Design review of a minibinder against a DUF86 domain-containing protein

The surface that the binder covered on its target, a DUF86 domain-containing protein from Sphingomonadaceae, was built mostly from helices and the loops adjoining them. It mixed nonpolar patches with acidic and basic side chains. The binder, a 94-residue miniprotein, laid its third helix across this surface, with further contacts from its second helix and a loop.

Target sequence: MTLNRDIDRLELIIELIDHIRRRLTILTEEPFLRDQDEIDLTSFRLLHIGEAAHKLSEDIKARHPTVPWAAIYQMRNVISHDYPAIIPWRIWDTATTKLDELRALCRAELDNLGE

Starting binder sequence: GQELVDQFMALLADPNIAADPARVEEVDALIEQTVGGPIPFFIHFLLNVILFKALARAMGLDPDGDDDDPDDMTLEELKALLKQILENIVKANQ

Predicted starting complex, target first:
Amino acid sequence: MTLNRDIDRLELIIELIDHIRRRLTILTEEPFLRDQDEIDLTSFRLLHIGEAAHKLSEDIKARHPTVPWAAIYQMRNVISHDYPAIIPWRIWDTATTKLDELRALCRAELDNLGE
Amino acid sequence: GQELVDQFMALLADPNIAADPARVEEVDALIEQTVGGPIPFFIHFLLNVILFKALARAMGLDPDGDDDDPDDMTLEELKALLKQILENIVKANQ
């Protein structure tokens, strides 16, 4: 019953990305930047994406050596420990324009595992 | 080439870089010039962490202190990593 396998983590990353997309599809940047609840929700989801990515096995990470896995974990650490230093327009840009590549990586790894 | 990486590092040396969107846009532009295109996803993430930690430090937080997590990286280590990535790209384009 332990949630600890790469399949569960890859699926969680995809689910969190899809939750971000569903929420942010109905917003534009200016309303987002004025809404601390939206910033917090998106940041929370990015935090858990970073944590799940960090916990992926070394086998997966070795297949993607150009991915800065340590830096992805640092995003989780900043959001968790230095909440006042989050920069909302960087959160918006990440959440709306930069997650497609991560999602595709996770999907390809799931396909590789027969999922 | 290397001149772009040197300009990039000079901008990041400003302790108030993250509080100035125009300066952050200059950093983004220098990276785009260096890579010859849009900023790759992984450089974008690394830069965001650098900016968040820089802002934390400018606010008087201690983003690199009292963390017993061996996988945590300091602001200086993150800047050095990004510098190395950019220098490798410049070298590959020679």

None of these binders was made or assayed, and all structures and binding effects were computed. Each variant carried a single substitution and was ranked against the template, meaning the best design up to that point, initially the starting binder.

Variant 1. There was reason to expect that F to S at position 52 would weaken binding. In the template, this ring on the binder's third helix lay among target M75, V78, I87, R90 and I91. Serine kept the V78 contact and hydrogen-bonded to the backbone of target A85, but reached none of the others. The new bond probably could not make up for removing a large side chain from a mostly nonpolar pocket, and F52 was kept.

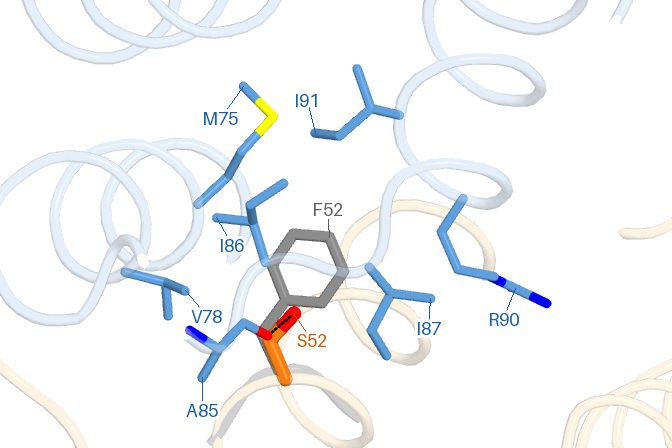
F to S at binder position 52, with the old side chain in gray, the new one in orange and target residues, including M75, V78, A85 and I87, in blue. Throughout, dashed lines are the polar contacts of just the one model drawn; only those that persist from model to model count as bonds in the text.

Variant 2. The predicted outcome of D to P at position 28 was a complex of about the same stability. The aspartate, in the binder's second helix, had formed a salt bridge with target R90, whereas proline rested against target W89. Nonpolar contacts along the third helix also shifted. Either the salt bridge contributed little or the new packing offset its loss. The template kept D28.

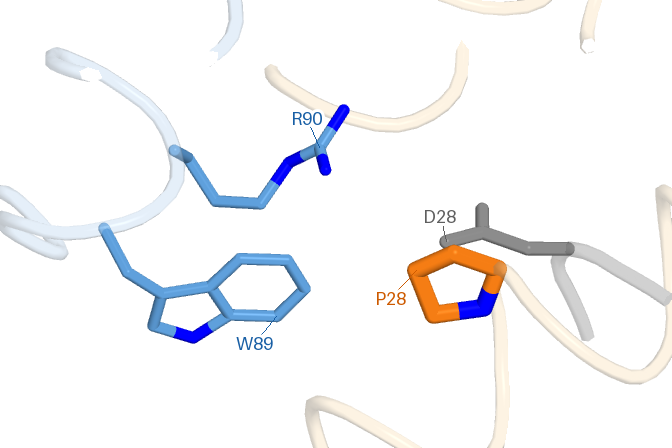
D to P at binder position 28, with target W89 and R90.

Variant 3. H to R at position 44 left the design a far weaker binder in the prediction. From the third helix, histidine had hydrogen-bonded to target T94 and fitted against D93 and K98. Arginine formed a salt bridge with target D93, but lost T94 and brought its positive charge close to target R90 and K98. Repulsion and the missing hydrogen bond probably outweighed the new ion pair, and H44 stayed.

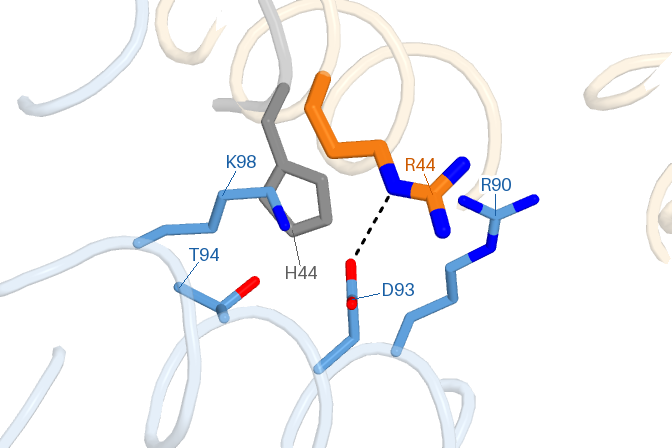
H to R at binder position 44, with target R90, D93, T94 and K98.

Variant 4. L to K at position 46 was expected to make binding weaker. Leucine, on the third helix, had sat against target A71, while lysine only grazed A71 and P68. Among other shifts, binder D71 lost its hydrogen bond to target H54. A flexible, charged side chain was probably a poor cover for this small nonpolar patch, and the substitution was dropped.

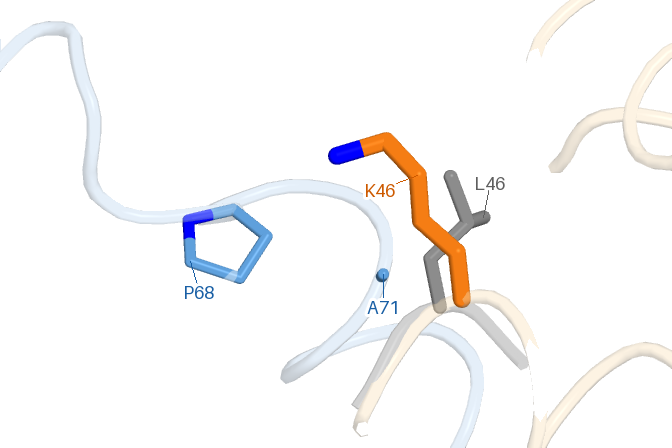
L to K at binder position 46, with target P68 and A71.

Variant 5. As modelled, L to F at position 78 left the stability of the complex essentially unchanged. Leucine, in the binder's fourth helix, had scarcely reached target Q74, and the larger ring settled against both Q74 and A71. Nearby, binder D72 gained a hydrogen bond to target Q74 while binder M73 lost its backbone bond to it. These gains and losses may have cancelled, and L78 remained.

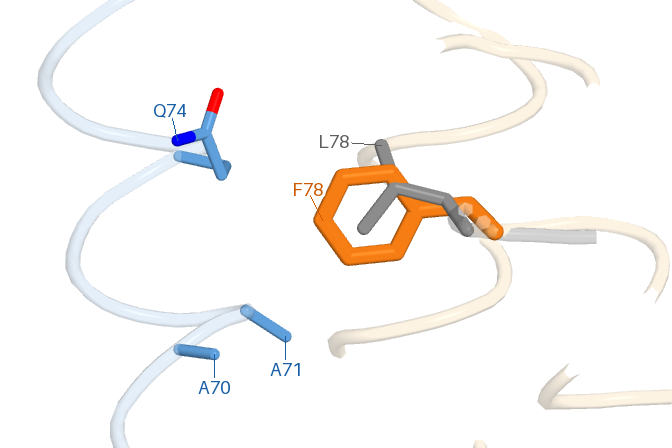
L to F at binder position 78, with target A70, A71 and Q74.

Variant 6. L to K at position 55 made the design a stronger predicted binder. Leucine, late in the third helix, had lain against target A85 and I87. Lysine preserved those contacts and added a hydrogen bond to the backbone of target I86. Its hydrocarbon stem apparently did the work of the leucine while its amino group engaged the target loop. This variant became the template.

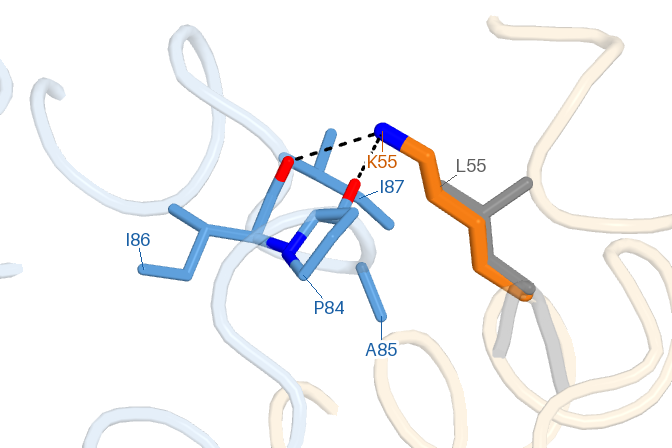
L to K at binder position 55, with target P84, A85, I86 and I87.

Variant 7. There was reason to expect that F to M at position 45 would neither strengthen nor weaken binding. In the current template, this third-helix ring touched target I72 and T94, and methionine contacted target M75 instead. One sizeable nonpolar side chain seemed able to stand in for another by finding a different partner. F45 was retained.

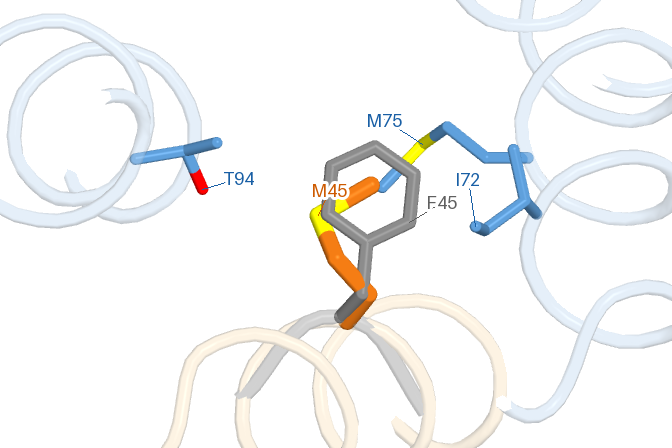
F to M at binder position 45, with target I72, M75 and T94.

Variant 8. The computed outcome of D to E at position 69 was a complex about as stable as before. This aspartate in the binder's loop had leaned on target Y73 and hydrogen-bonded to it. The longer glutamate gave that up for a salt bridge with target R76. The exchange of polar partners appeared to be roughly even, and the template kept D69.

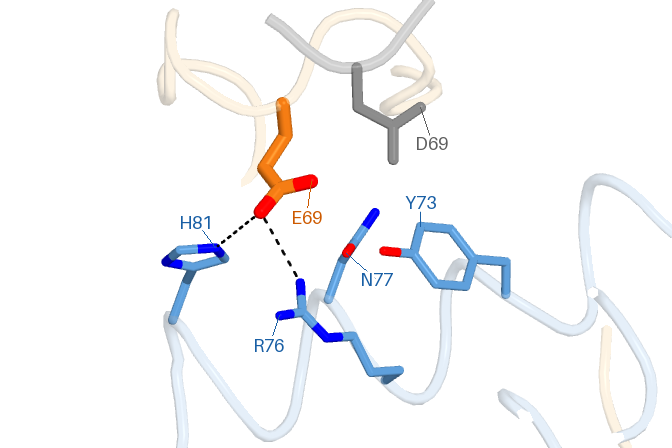
D to E at binder position 69, with target Y73, R76, N77 and H81.

Variant 9. P to R at position 21 yielded a binder predicted to be stronger. Proline, early in the second helix, had touched target W89. Arginine also lay against that ring and extended to form a salt bridge with target E29, while binder E25 gained a contact with target W89. Adding a complementary charge without giving up the packing was a likely source of the gain. R21 joined K55 in the template.

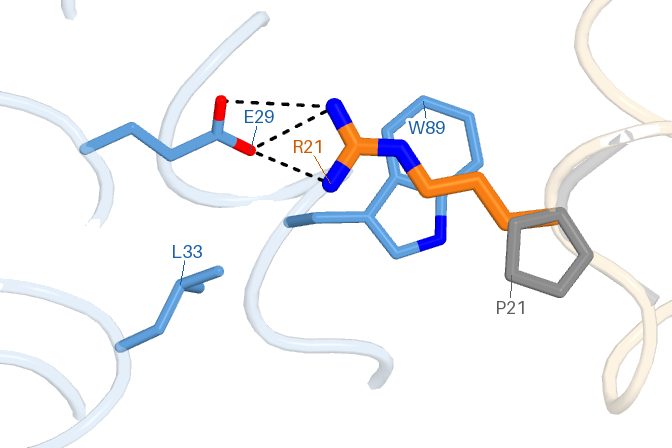
P to R at binder position 21, with target E29, L33 and W89.

Variant 10. D to E at position 72 was expected to make binding neither stronger nor weaker. In the template, this loop aspartate only brushed target Q74 and N77. Glutamate reached far enough to hydrogen-bond to N77, while binder N48 lost contact with target M75. A hydrogen bond from a flexible side chain competes with water, which may explain the lack of benefit. The substitution was not carried forward.

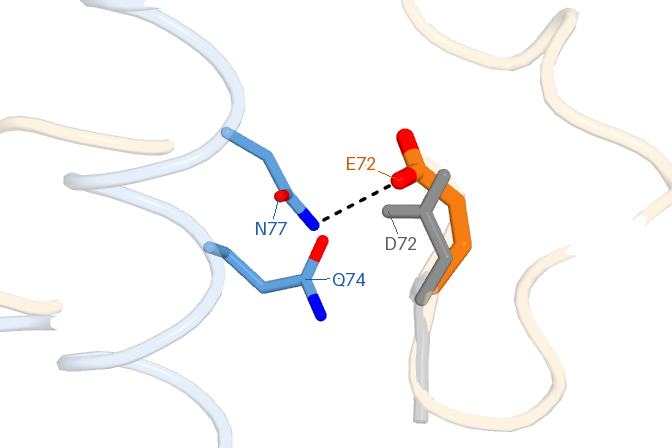
D to E at binder position 72, with target Q74 and N77.

Variant 11. The modelled outcome of D to Y at position 72 was no appreciable change in the stability of the complex. Despite its size, tyrosine made only the same glancing contact with target Q74 and N77 as aspartate had. The ring apparently found no surface to settle on, and the template stood.

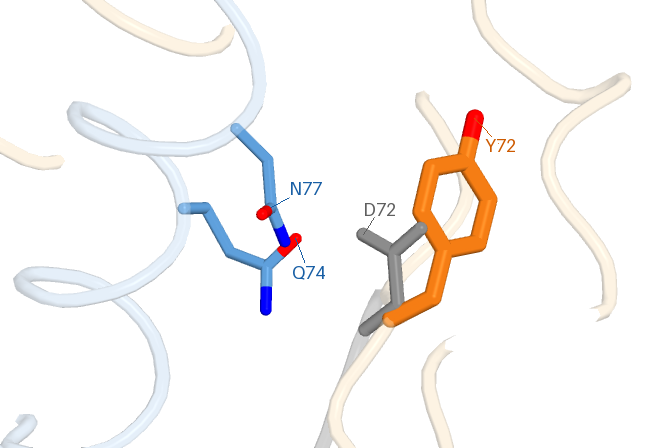
D to Y at binder position 72, with target Q74 and N77.

Variant 12. D to S at position 72 left the design an equally good binder, by prediction. Serine retained a faint contact with target Q74 and fell short of N77. Since acidic, aromatic and small polar side chains all ranked alike, this loop side chain probably contributed little to the interface. D72 stayed in place.

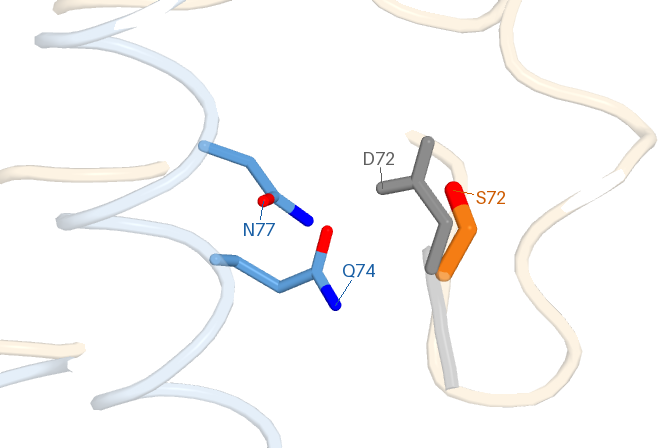
D to S at binder position 72, with target Q74 and N77.

Variant 13. There was reason to expect that F to G at position 42 would strengthen binding. Near the start of the third helix, phenylalanine had covered target T66, V67 and P68. Glycine only skimmed P68, and binder N48 lost its contact with target M75. The contacts did not explain the gain, although removing the ring might have eased crowding against the target loop. G42 entered the template alongside R21 and K55.

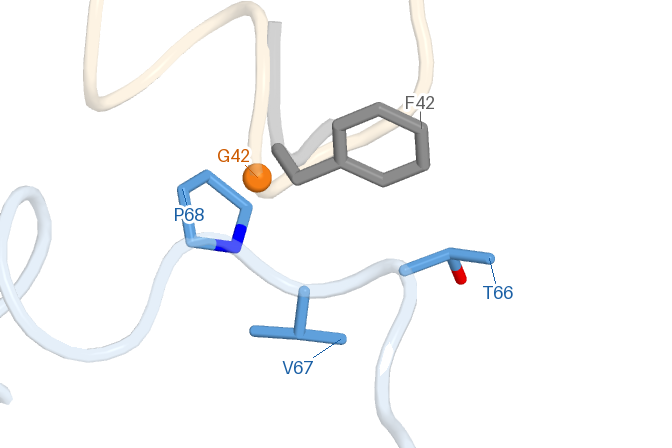
F to G at binder position 42, with target T66, V67 and P68.

Variant 14. R to W at position 21 was predicted to destabilize the complex. Tryptophan maintained the contact with target W89 but could not replace arginine's salt bridge to target E29, and new contacts from the third helix to target I72 and M75 did not compensate. Both proline and tryptophan touched W89 and ranked below arginine, which suggested that the charge pair made the difference. R21 was kept.

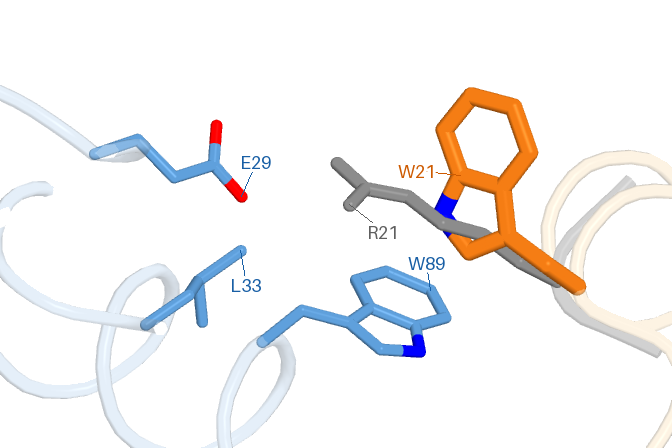
R to W at binder position 21, with target E29, L33 and W89.

Variant 15. K to I at position 53 gave a binder of about equal computed strength. Either side chain rested on target V78 from the third helix, suggesting that a hydrocarbon surface was enough there. Elsewhere, binder K55 gained a hydrogen bond to the backbone of target P84, and the binder's loop traded packing against target Y73 for contacts with A70 and Q74. The template retained K53.

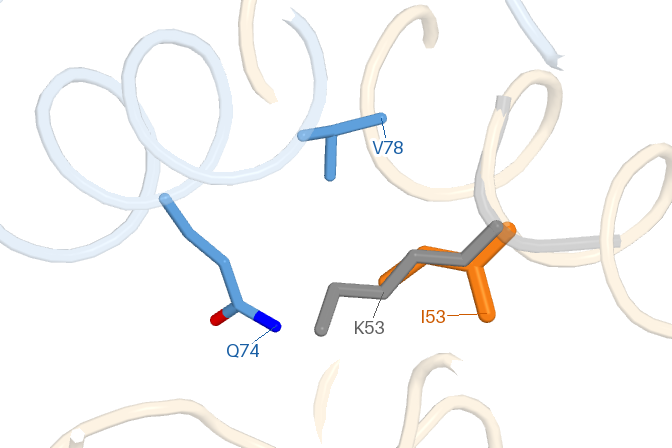
K to I at binder position 53, with target Q74 and V78.

Variant 16. D to S at position 69 was expected to leave binding about as strong as before. Serine lost the aspartate's hydrogen bond to target Y73 and made only marginal contact with that residue. Glutamate had also given up this interaction at no evident cost, so the bond was probably dispensable. The template was left as it was.

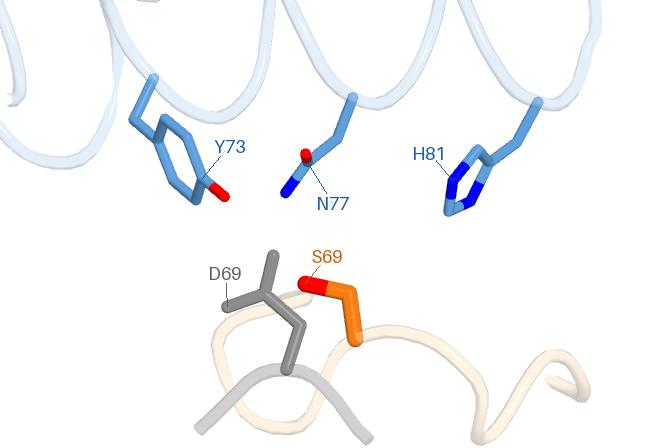
D to S at binder position 69, with target Y73, N77 and H81.

Variant 17. The predicted outcome of P to A at position 40 was a less stable complex. Proline, in the loop leading into the third helix, had hardly touched target E101, and alanine made no consistent target contact. However, binder F41 lost its backbone hydrogen bond to target E101, binder F45 lost target L99, and binder I85 lost target P68. The rigid proline may have held the binder in a shape that supported those contacts, and it was retained.

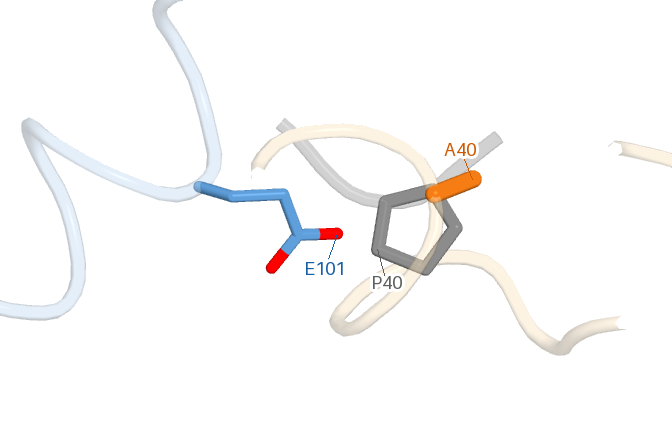
P to A at binder position 40, with target E101.

Variant 18. L to K at position 51 left the design a far weaker binder as modelled. Leucine, in the middle of the third helix, had lain against target R90. Lysine kept that contact but placed a positive charge beside the arginine's own. Repulsion was the likely cause, and new contacts elsewhere with target K98 and M75 did not offset it. L51 stayed.

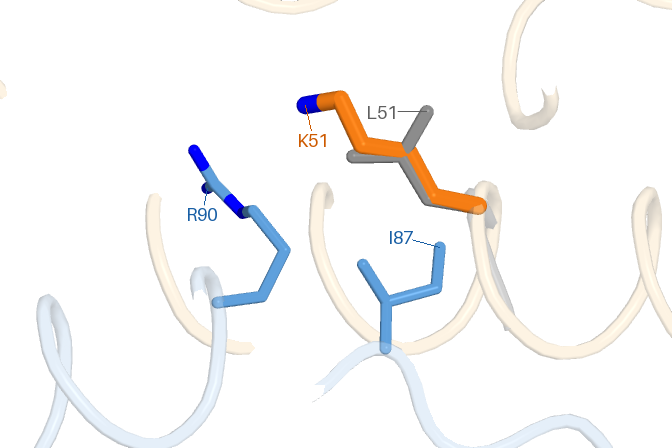
L to K at binder position 51, with target I87 and R90.

The best design overall was variant 13, which combined P to R at position 21, F to G at position 42 and L to K at position 55. It ranked far above the starting binder in predicted binding, and its interface was modelled with confidence.

Final binder sequence: GQELVDQFMALLADPNIAADRARVEEVDALIEQTVGGPIPFGIHFLLNVILFKAKARAMGLDPDGDDDDPDDMTLEELKALLKQILENIVKANQ

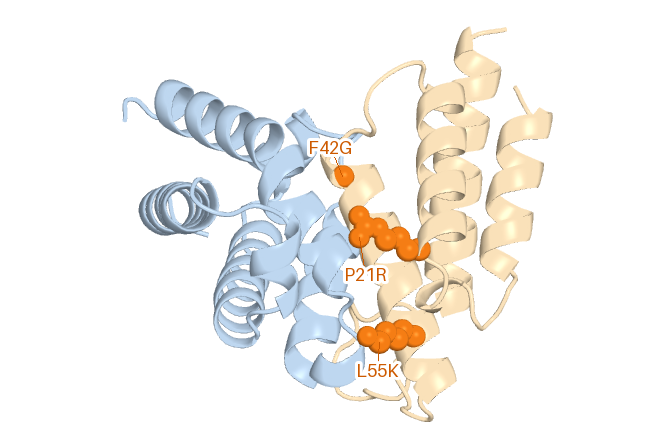
The whole final complex, with the target in pale blue, the binder in pale orange and the side chains that differ from the start as orange spheres.

The predictions favored an interface carried by the binder's third helix, with a large nonpolar ring at position 52 among target V78, I87 and I91, leucine at 46 against target A71, leucine at 51 along target R90, and histidine at 44 hydrogen-bonded to target T94. Position 45 accepted phenylalanine or methionine. Binder F41, N48 and V49 also sat in this interface but were never varied. Around the start of that helix, proline at 40 was preferred to alanine and glycine at 42 to phenylalanine, possibly for reasons of shape and fit.

Positive charge was favored where it had a partner, as with arginine at 21 beside target E29 and lysine at 55 beside the backbone of target I86. The substitutions tried at binder positions 28, 53, 69, 72 and 78 made little predicted difference. The predictions argued against a small polar residue at 52, lysine at 46 and loss of the salt bridge at 21, and most strongly against a positive side chain at 44 or 51, close to target R90.